Interviewer: What is the target?

Designer: It is a DUF6538 domain-containing protein from Alphaproteobacteria, possibly just one domain of it.

Interviewer: And the site?

Designer: Mainly a helical stretch rich in arginines and hydrophobic side chains, with a neighbouring loop and strands.

Interviewer: The target's sequence is: MVDVMKRVEDNSYLEQRGRVWWYNRRVPRKFAHLDTRKRIKESLGTTSIEQARYKRDLLAGSDDHYWASLQIADEARPSTNREVSEAVRRRYRMATVKALASGFTYQPQGGGLSR

The starting design, a 94-residue minibinder, is: SASSGLSPRERKRLLRRYGRRLRREFRRYVEKGGKNSARFTRRKLRYYRRRLDDDLLRRLITSFLEFVVMEYDLSDRDWQKVLEAAQEVLEEEA

Here is the predicted structure of the unmutated complex.
């Protein structure tokens, strides 16, 4: 047990190819019979580790939600890249809407909304 | 605005009623082949702005945008334009 934790920082599911960060995550064993992708790899389109970690959090949360829904449905079909992409977009856009709601009340920087 | 004198219960009821109406109007617009979701959003939210105080309008806008995200997978360009239209209406003075 000496691999990922050597880095001290939380770069779970992150892989750098050249200068660009990628999301790289194995489908957990307990969901392997519901999701046939085995390993998820997707470019994050950024050279910034901070942006990569943010996008990684969104994608990891989306994947966790997707696997939970497959368990509930009990009849899982193999998921497609389109379904994964839609889930990520939906989650990201929902976070944006909630930030907008907060920004109208209190968010003087960071969020891009100001008075 | 007309909503500023309402009780908390009345404000909640009005928000729910306008929310359902706006969502129904958007569904109908899309079903009839509407192609400019940002213009729809700007026009309809300006209508509701004249009838709601800032707090209720903000809540209506938030719930409407959540509905669009959950029910429709707009292109990134169209989504950004819808989001911008909503922000513009919220920031405009009545």
């Amino acid at each position: 047990m000496v691999d990922v934790m050597k880095r001290v920082e939380d770069n779970s599911y992150l892989e750098q190819r050249g200068r660009v960060w990628w999301y790289n995550r194995r489908v957990p064993r307990k969901f392997a019979h519901l999701d046939t992708r085995k390993r998820i790899k997707e470019s994050l389109g950024t050279t910034s580790i901070e942006q990569a970690r943010y996008k990684r959090d969104l994608l990891a949360g989306s994947d966790d939600h997707y696997w939970a829904s497959l368990q509930i449905a009990d009849e899982a079909r193999p998921s497609t890249n389109r379904e994964v992409s839609e889930a990520v977009r939906r989650r990201y856009r929902m976070a944006t809407v909630k930030a907008l709601a907060s920004g109208f009340t209190y968010q003087p920087q960071g969020g891009g909304l100001s008075r | 605005s007309a909503s500023s004198g309402l009780s908390p219960r009345e404000r909640k009821r009005l928000l729910r009623r306008y929310g359902r109406r706006l969502r129904r109007e958007f569904r109908r617009y899309v079903e009839k082949g509407g192609k400019n979701s940002a213009r729809f959003t700007r026009r309809k939210l300006r209508y509701y702005r004249r009838r709601l105080d800032d707090d209720l309008l903000r809540r209506l806008i938030t719930s409407f945008l959540e509905f669009v995200v959950m029910e429709y997978d707009l292109s990134d360009r169209d989504w950004q334009k819808v989001l911008e239209a909503a922000q513009e209406v919220l920031e405009e003075e009545a």

How do they meet?

Designer: Every structure and outcome here is computed, and none is measured in an assay. The binder's third helix lies against target Arg90, Met94, Val97 and Ala101. The following loop and fourth helix reach target Arg89, Arg93, Val97 and Leu100. Each candidate edits the baseline, meaning the best binder so far.

Interviewer: Good or bad for binding: valine 69 to aspartate, aspartate 73 to tyrosine and serine 75 to glutamate?

Designer: Predicted to be bad, with no reliable pose. Binder Val69 rests against target Arg90, Arg93 and Met94, while Asp73 forms salt bridges with target Arg89 and Arg93. Charging a packed position and removing those bridges could both cost something. Binder Ser75 only grazes the target.

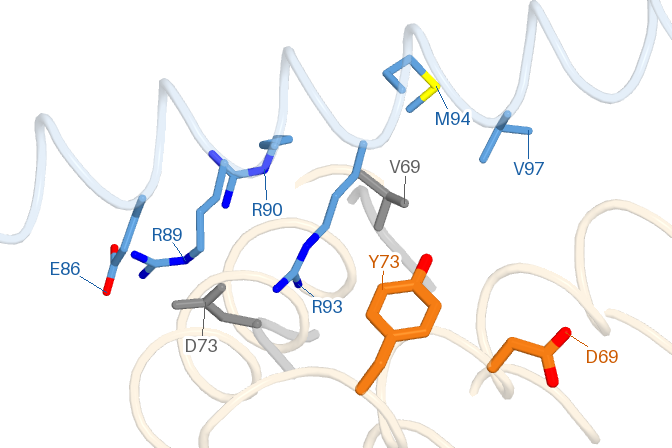
Valine 69 to aspartate and aspartate 73 to tyrosine, overlaid on the earlier pose near target Arg89, Arg93 and Met94, with old side chains gray, new ones orange and target residues blue. Here and below, any dashes link polar atoms that lie close in one sampled model; the discussion ignores those that don't recur across predictions.

Interviewer: How does a candidate with threonine 62 to serine and leucine 90 to glutamate compare with the baseline?

Designer: It is predicted to bind more weakly, and its placement is uncertain. Serine lacks the methyl group of binder Thr62, which touches target Ala101. Binder Leu90 has no lasting target contact, but a charge there might unsettle the fold.

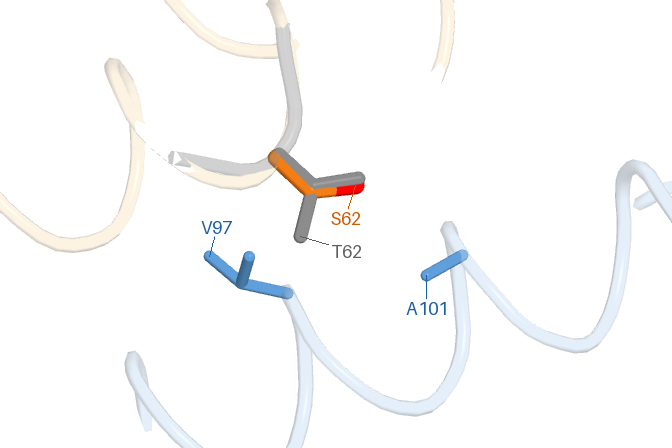
Threonine 62 to serine, overlaid on the earlier pose by target Val97 and Ala101.

Interviewer: Would aspartate 73 to glutamate with glutamine 87 to lysine hurt the binder's grip?

Designer: No, it should improve it. The pose shifts, and binder residue 73 trades target Arg89 and Arg93 for Arg82, though it stays near the like-charged Glu86. Binder residue 87 leaves target Leu100 to form a salt bridge with Glu42 and a hydrogen bond to Ser43's backbone. Binder Asp76 picks up target Arg89. Longer reach and matched charges may both help, and this becomes the baseline.

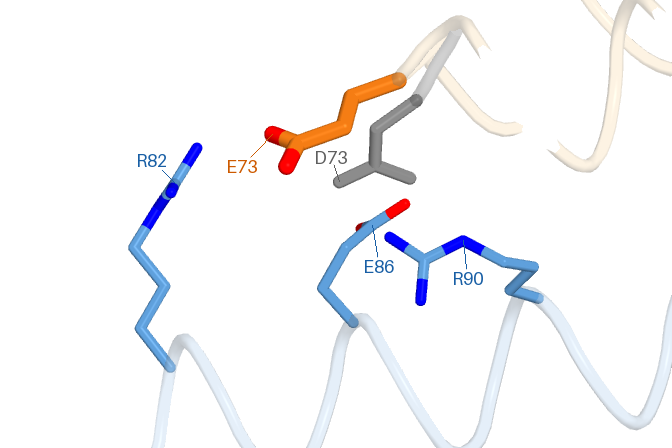
Aspartate 73 to glutamate by target Arg82, Glu86 and Arg90, with the old binder overlaid on the new pose.

Interviewer: If tyrosine 18 to alanine, aspartate 54 to serine and glutamate 73 to asparagine were the only differences, would binding remain the same?

Designer: Yes, about the same in the model, so the baseline stays. Binder Asn73 gives up the bridge to target Arg82 but hydrogen-bonds to Glu86, perhaps an even trade since the repulsion goes too. The other two positions make no steady target contact.

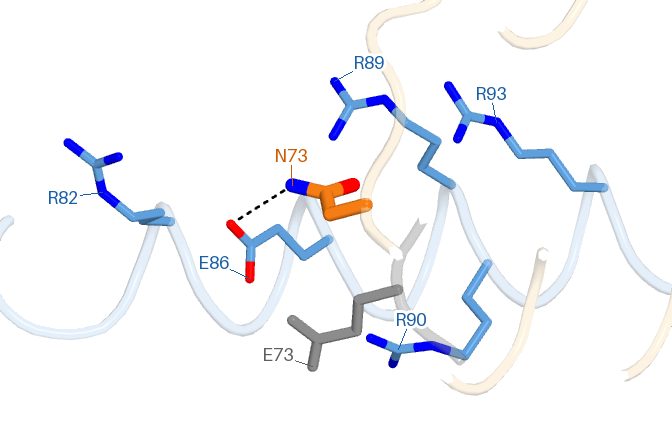
Glutamate 73 to asparagine near target Arg82 and Glu86.

Interviewer: Does serine 37 to proline with threonine 62 to alanine hurt binding?

Designer: No, it is predicted to help, and both edits carry forward. Binder Ala62 still touches target Ala101, while Pro37 is away from the interface. The pose shifts, and binder Arg58 now meets target Ala101 and hydrogen-bonds to Leu100's backbone. Binder Asp76, though, loses target Arg89 and approaches the like-charged Asp35. A small, helix-friendly alanine may seat the helix better, but its effect isn't isolated.

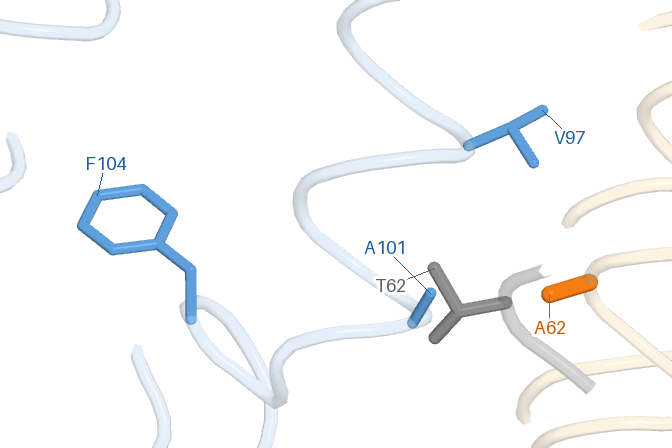
Threonine 62 to alanine beside target Val97, Ala101 and Phe104.

Interviewer: Is alanine 2 to proline with glutamine 80 to tryptophan an upgrade or a downgrade?

Designer: A large predicted downgrade, without a trustworthy pose. Binder Gln80 lies against target Arg37, and Ala2 has no regular target contact. A bulky ring might crowd this interface, but the contacts can't say which edit is responsible.

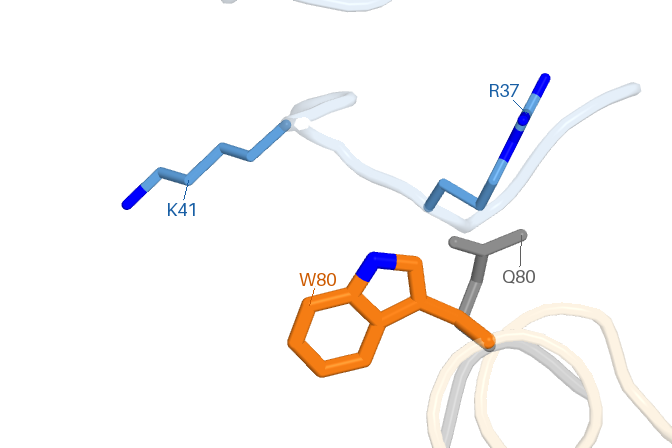
Glutamine 80 to tryptophan, overlaid on the earlier pose near target Arg37 and Lys41.

Interviewer: Good or bad: glutamate 73 to tyrosine and glutamate 91 to methionine?

Designer: Very bad, by prediction. Binder Tyr73 touches target Glu86 but loses the Arg82 bridge, and binder Arg58 loses its backbone hydrogen bond. Binder Met91 makes new contacts with target Lys55, Leu58, Leu59 and Phe104, which apparently don't compensate.

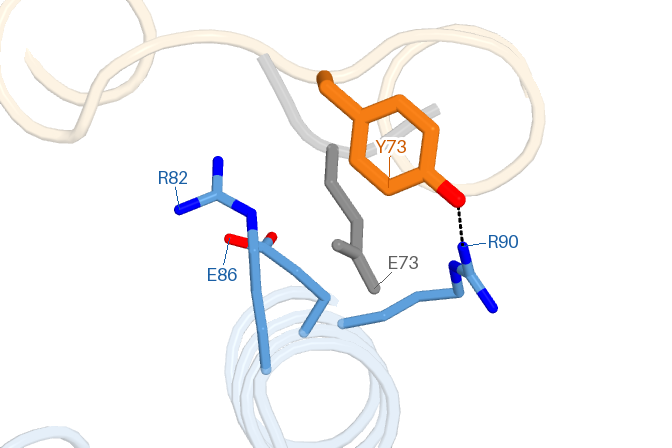
Glutamate 73 to tyrosine near target Arg82, Glu86 and Arg90.

Interviewer: Describe binding with valine 69 to isoleucine and leucine 74 to glutamine.

Designer: It is predicted to be far weaker, with no dependable pose. Isoleucine may overfill the spot where binder Val69 meets target Arg90, Arg93 and Met94. Binder Leu74 hydrogen-bonds to target Arg93 through its backbone, which glutamine could also do, so any harm there may come through the loop's shape.

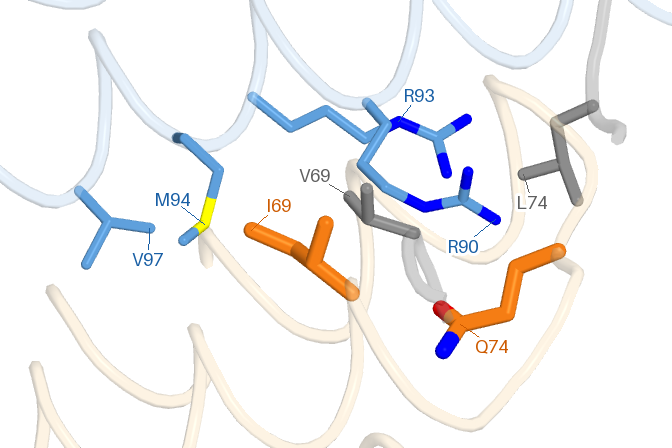
Valine 69 to isoleucine and leucine 74 to glutamine by target Arg90, Arg93 and Met94.

Interviewer: Would glutamate 73 to aspartate with aspartate 76 to glutamate hurt the grip?

Designer: Yes, it should weaken it. Binder residue 73 swaps target Arg82 for Arg89 and Arg93. Binder Glu76 keeps its bridge to target Arg93 but loses both hydrogen bonds to Thr36, and binder Met70 comes off target Arg90. The charges are unchanged, so side-chain length seems to matter.

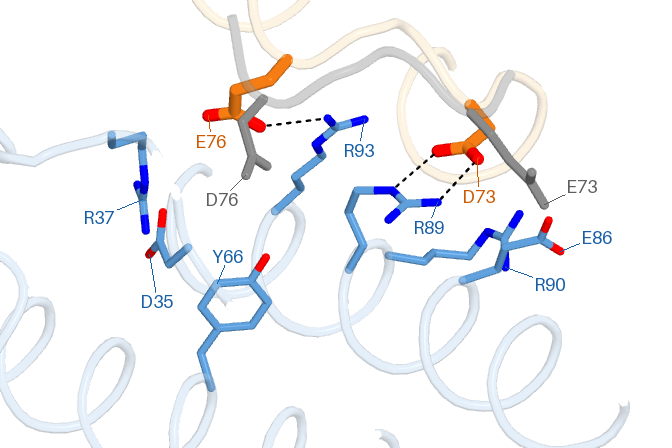
Glutamate 73 to aspartate and aspartate 76 to glutamate near target Arg37, Arg89 and Arg93.

Interviewer: With only glutamate 73 to tyrosine and serine 75 to tyrosine, would binding remain the same?

Designer: No, predicted binding drops sharply, and the pose is unresolved. Binder Glu73 can no longer supply its bridge to target Arg82, and a ring replaces Ser75, which only brushes target Arg93. Two bulky residues may be too much for this short loop.

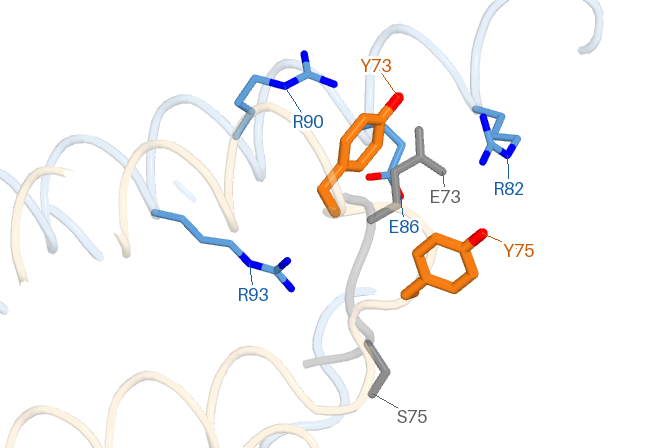
Glutamate 73 to tyrosine and serine 75 to tyrosine, overlaid on the earlier pose near target Arg82 and Arg93.

Interviewer: Does serine 75 to glycine with glutamate 91 to histidine hurt binding?

Designer: Yes, badly, in the prediction. The contacts don't explain it: binder residue 75 still skims target Arg93, residue 91 still has no stable contact, and Asp76 even regains target Arg89. Glycine might loosen the loop.

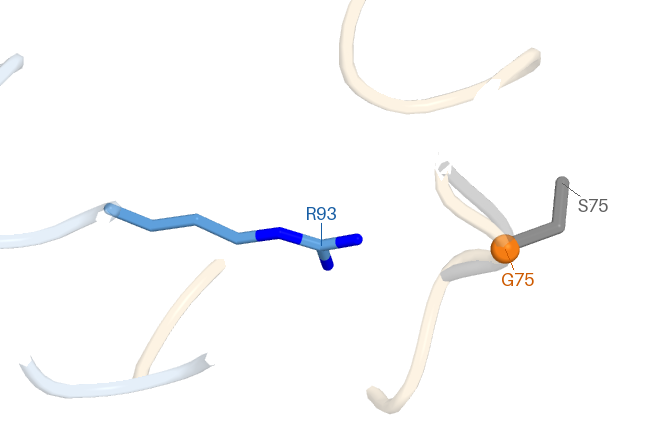
Serine 75 to glycine by target Arg93, with the old binder overlaid on the new pose.

Interviewer: Upgrade or downgrade: serine 63 to glutamate, glutamine 80 to tryptophan and leucine 83 to asparagine?

Designer: A large predicted upgrade, and the new baseline. Binder Trp80 keeps the contact with target Arg37 and extends across Tyr92 and Thr96. Binder residue 83 largely withdraws from target Thr96, and Glu63 stays clear of the target. Binder Asp76 regains target Arg89 and nestles against Thr36, while binder Met70 loses target Arg90.

The same tryptophan fares poorly alongside Pro2, with Leu83 still present. Asn83 may make room for the ring, or the proline may be the earlier problem.

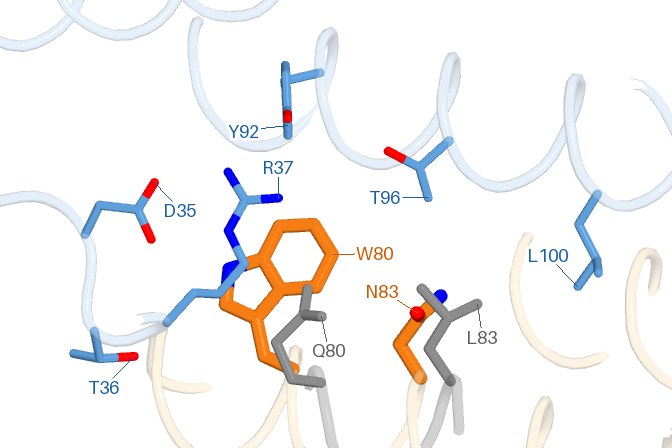
Glutamine 80 to tryptophan and leucine 83 to asparagine by target Arg37, Tyr92 and Thr96.

Interviewer: Good or bad: arginine 58 to threonine and alanine 62 to phenylalanine?

Designer: Predicted to be very bad, with no convincing pose. Threonine is probably too short to copy binder Arg58's hydrogen bond to the backbone of target Leu100. Phenylalanine may also wedge the helices apart where binder Ala62 meets target Ala101.

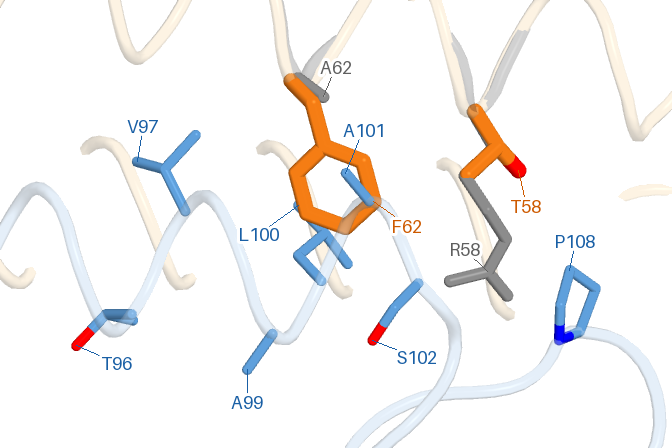
Arginine 58 to threonine and alanine 62 to phenylalanine, overlaid on the earlier pose near target Leu100 and Ala101.

Interviewer: Describe binding with aspartate 55 to glutamate, glutamate 66 to lysine and glutamate 73 to isoleucine.

Designer: Much weaker, the model suggests, though it settles on no pose. In this baseline binder Glu73 pairs with target Arg90, which isoleucine cannot do. Binder Glu66 leans on target Met94, and lysine would bring positive charge toward an arginine-rich surface. Binder Asp55 has no steady contact.

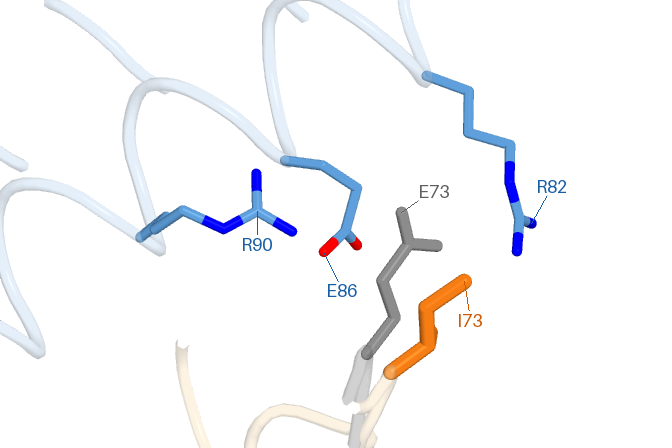
Glutamate 73 to isoleucine, overlaid on the earlier pose near target Glu86 and Arg90.

Interviewer: Would arginine 77 to leucine with glutamate 91 to tyrosine hurt the grip?

Designer: Yes, it is expected to weaken greatly, with placement in doubt. Binder Arg77 only grazes target Thr36, and binder Glu91 only grazes target Trp22, so lost contacts explain little. These charges may instead support the binder's own helix.

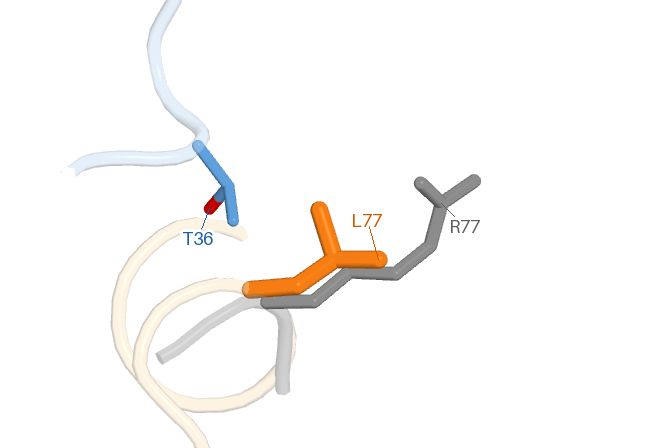
Arginine 77 to leucine, overlaid on the earlier pose by target Thr36.

Interviewer: With just tryptophan 79 to leucine and tryptophan 80 to glutamate, would binding remain the same?

Designer: No, it is predicted to fall steeply, leaving no credible pose. Binder Trp79 covers target Arg93 and Val97, and Trp80 covers target Arg37, Tyr92 and Thr96. Smaller side chains probably can't replace those broad faces, which suit both arginines and hydrophobic groups.

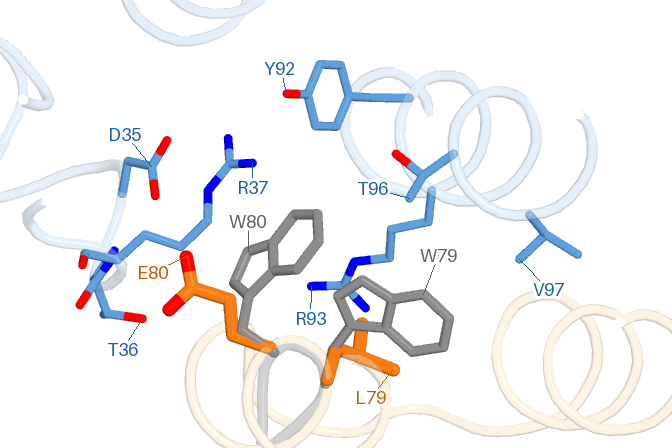
Tryptophan 79 to leucine and tryptophan 80 to glutamate, overlaid on the earlier pose near target Tyr92, Arg93 and Val97.

Interviewer: Does combining isoleucine 61 to alanine, glutamate 73 to aspartate and lysine 87 to glutamate hurt binding?

Designer: Yes, severely in the model, and the pose is uncertain. Binder Glu87 would face target Glu42, turning attraction into repulsion. Binder Asp73 may fall short of target Arg90. Binder Ile61 hardly reaches target Leu100 but could support the fold.

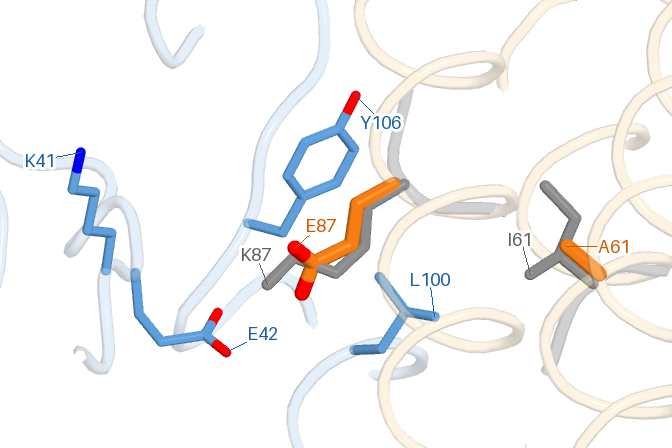
Lysine 87 to glutamate and isoleucine 61 to alanine, overlaid on the earlier pose near target Glu42 and Leu100.

Interviewer: Upgrade or downgrade: tryptophan 79 to glutamine, leucine 90 to glutamine and glutamate 91 to tyrosine?

Designer: A large predicted downgrade, with no secure pose. The binder again loses the ring covering target Arg93 and Val97, a plausible cause. Binder Leu90 and Glu91 have only glancing contacts, with target Leu100 and Trp22 respectively, though their edits may contribute.

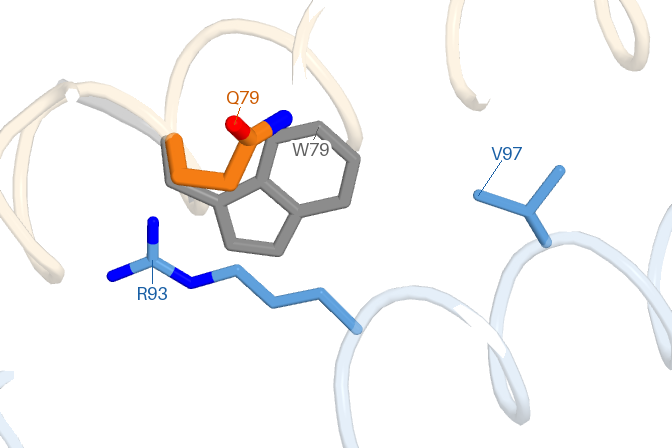
Tryptophan 79 to glutamine, overlaid on the earlier pose by target Arg93 and Val97.

Interviewer: Good or bad: arginine 58 to histidine and aspartate 76 to tyrosine?

Designer: Very bad, as computed, and no pose is reliable. Binder Asp76 bridges target Arg89 and Arg93 and hydrogen-bonds to Thr36, a network that a large neutral ring is unlikely to keep. Histidine at binder position 58 may also miss the backbone of target Leu100.

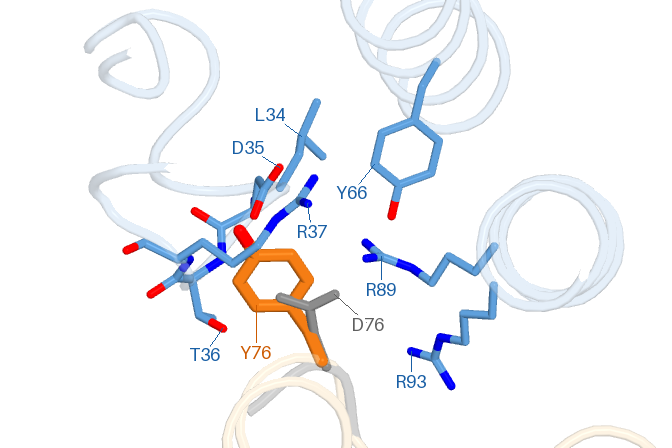
Aspartate 76 to tyrosine, overlaid on the earlier pose near target Thr36, Arg89 and Arg93.

Interviewer: Which design comes out best?

Designer: The one carrying Pro37, Ala62, Glu63, Glu73, Trp80, Asn83 and Lys87. It is predicted to bind far better than the start, with a confidently modelled interface.

Its sequence is: SASSGLSPRERKRLLRRYGRRLRREFRRYVEKGGKNPARFTRRKLRYYRRRLDDDLLRRLIAEFLEFVVMEYELSDRDWWKVNEAAKEVLEEEA

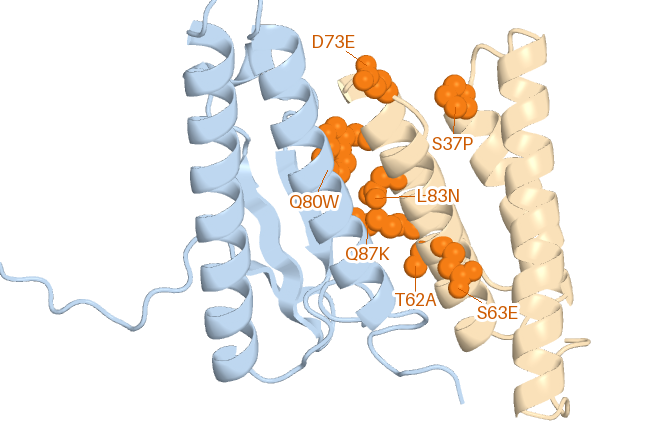
The final complex, with the target pale blue, the binder pale orange and side chains that differ from the start as orange spheres.

Interviewer: So what does this target want from a binder?

Designer: The predictions favor close packing along the target's helix: a small Ala62 against target Ala101, Leu65 against Val97, and Glu66, Val69 and Met70 around Met94. They favor broad rings at binder positions 79 and 80, covering target Arg93, Val97, Arg37, Tyr92 and Thr96, with Asn83 alongside.

They also favor a short acid at binder position 76 for target Thr36, Arg89 and Arg93, and glutamate at 73, where asparagine seems tolerable. Binder Lys87 pairs with target Glu42, and Arg58 reaches the backbone of target Leu100.

Because the edits come in groups, individual roles remain inferences. Still, the predictions argue against bulk at binder position 62 or in the loop from 73 to 76, reversed charges at 66 or 87, and losing the tryptophans. Even lightly engaged positions such as 75 and 91 call for caution.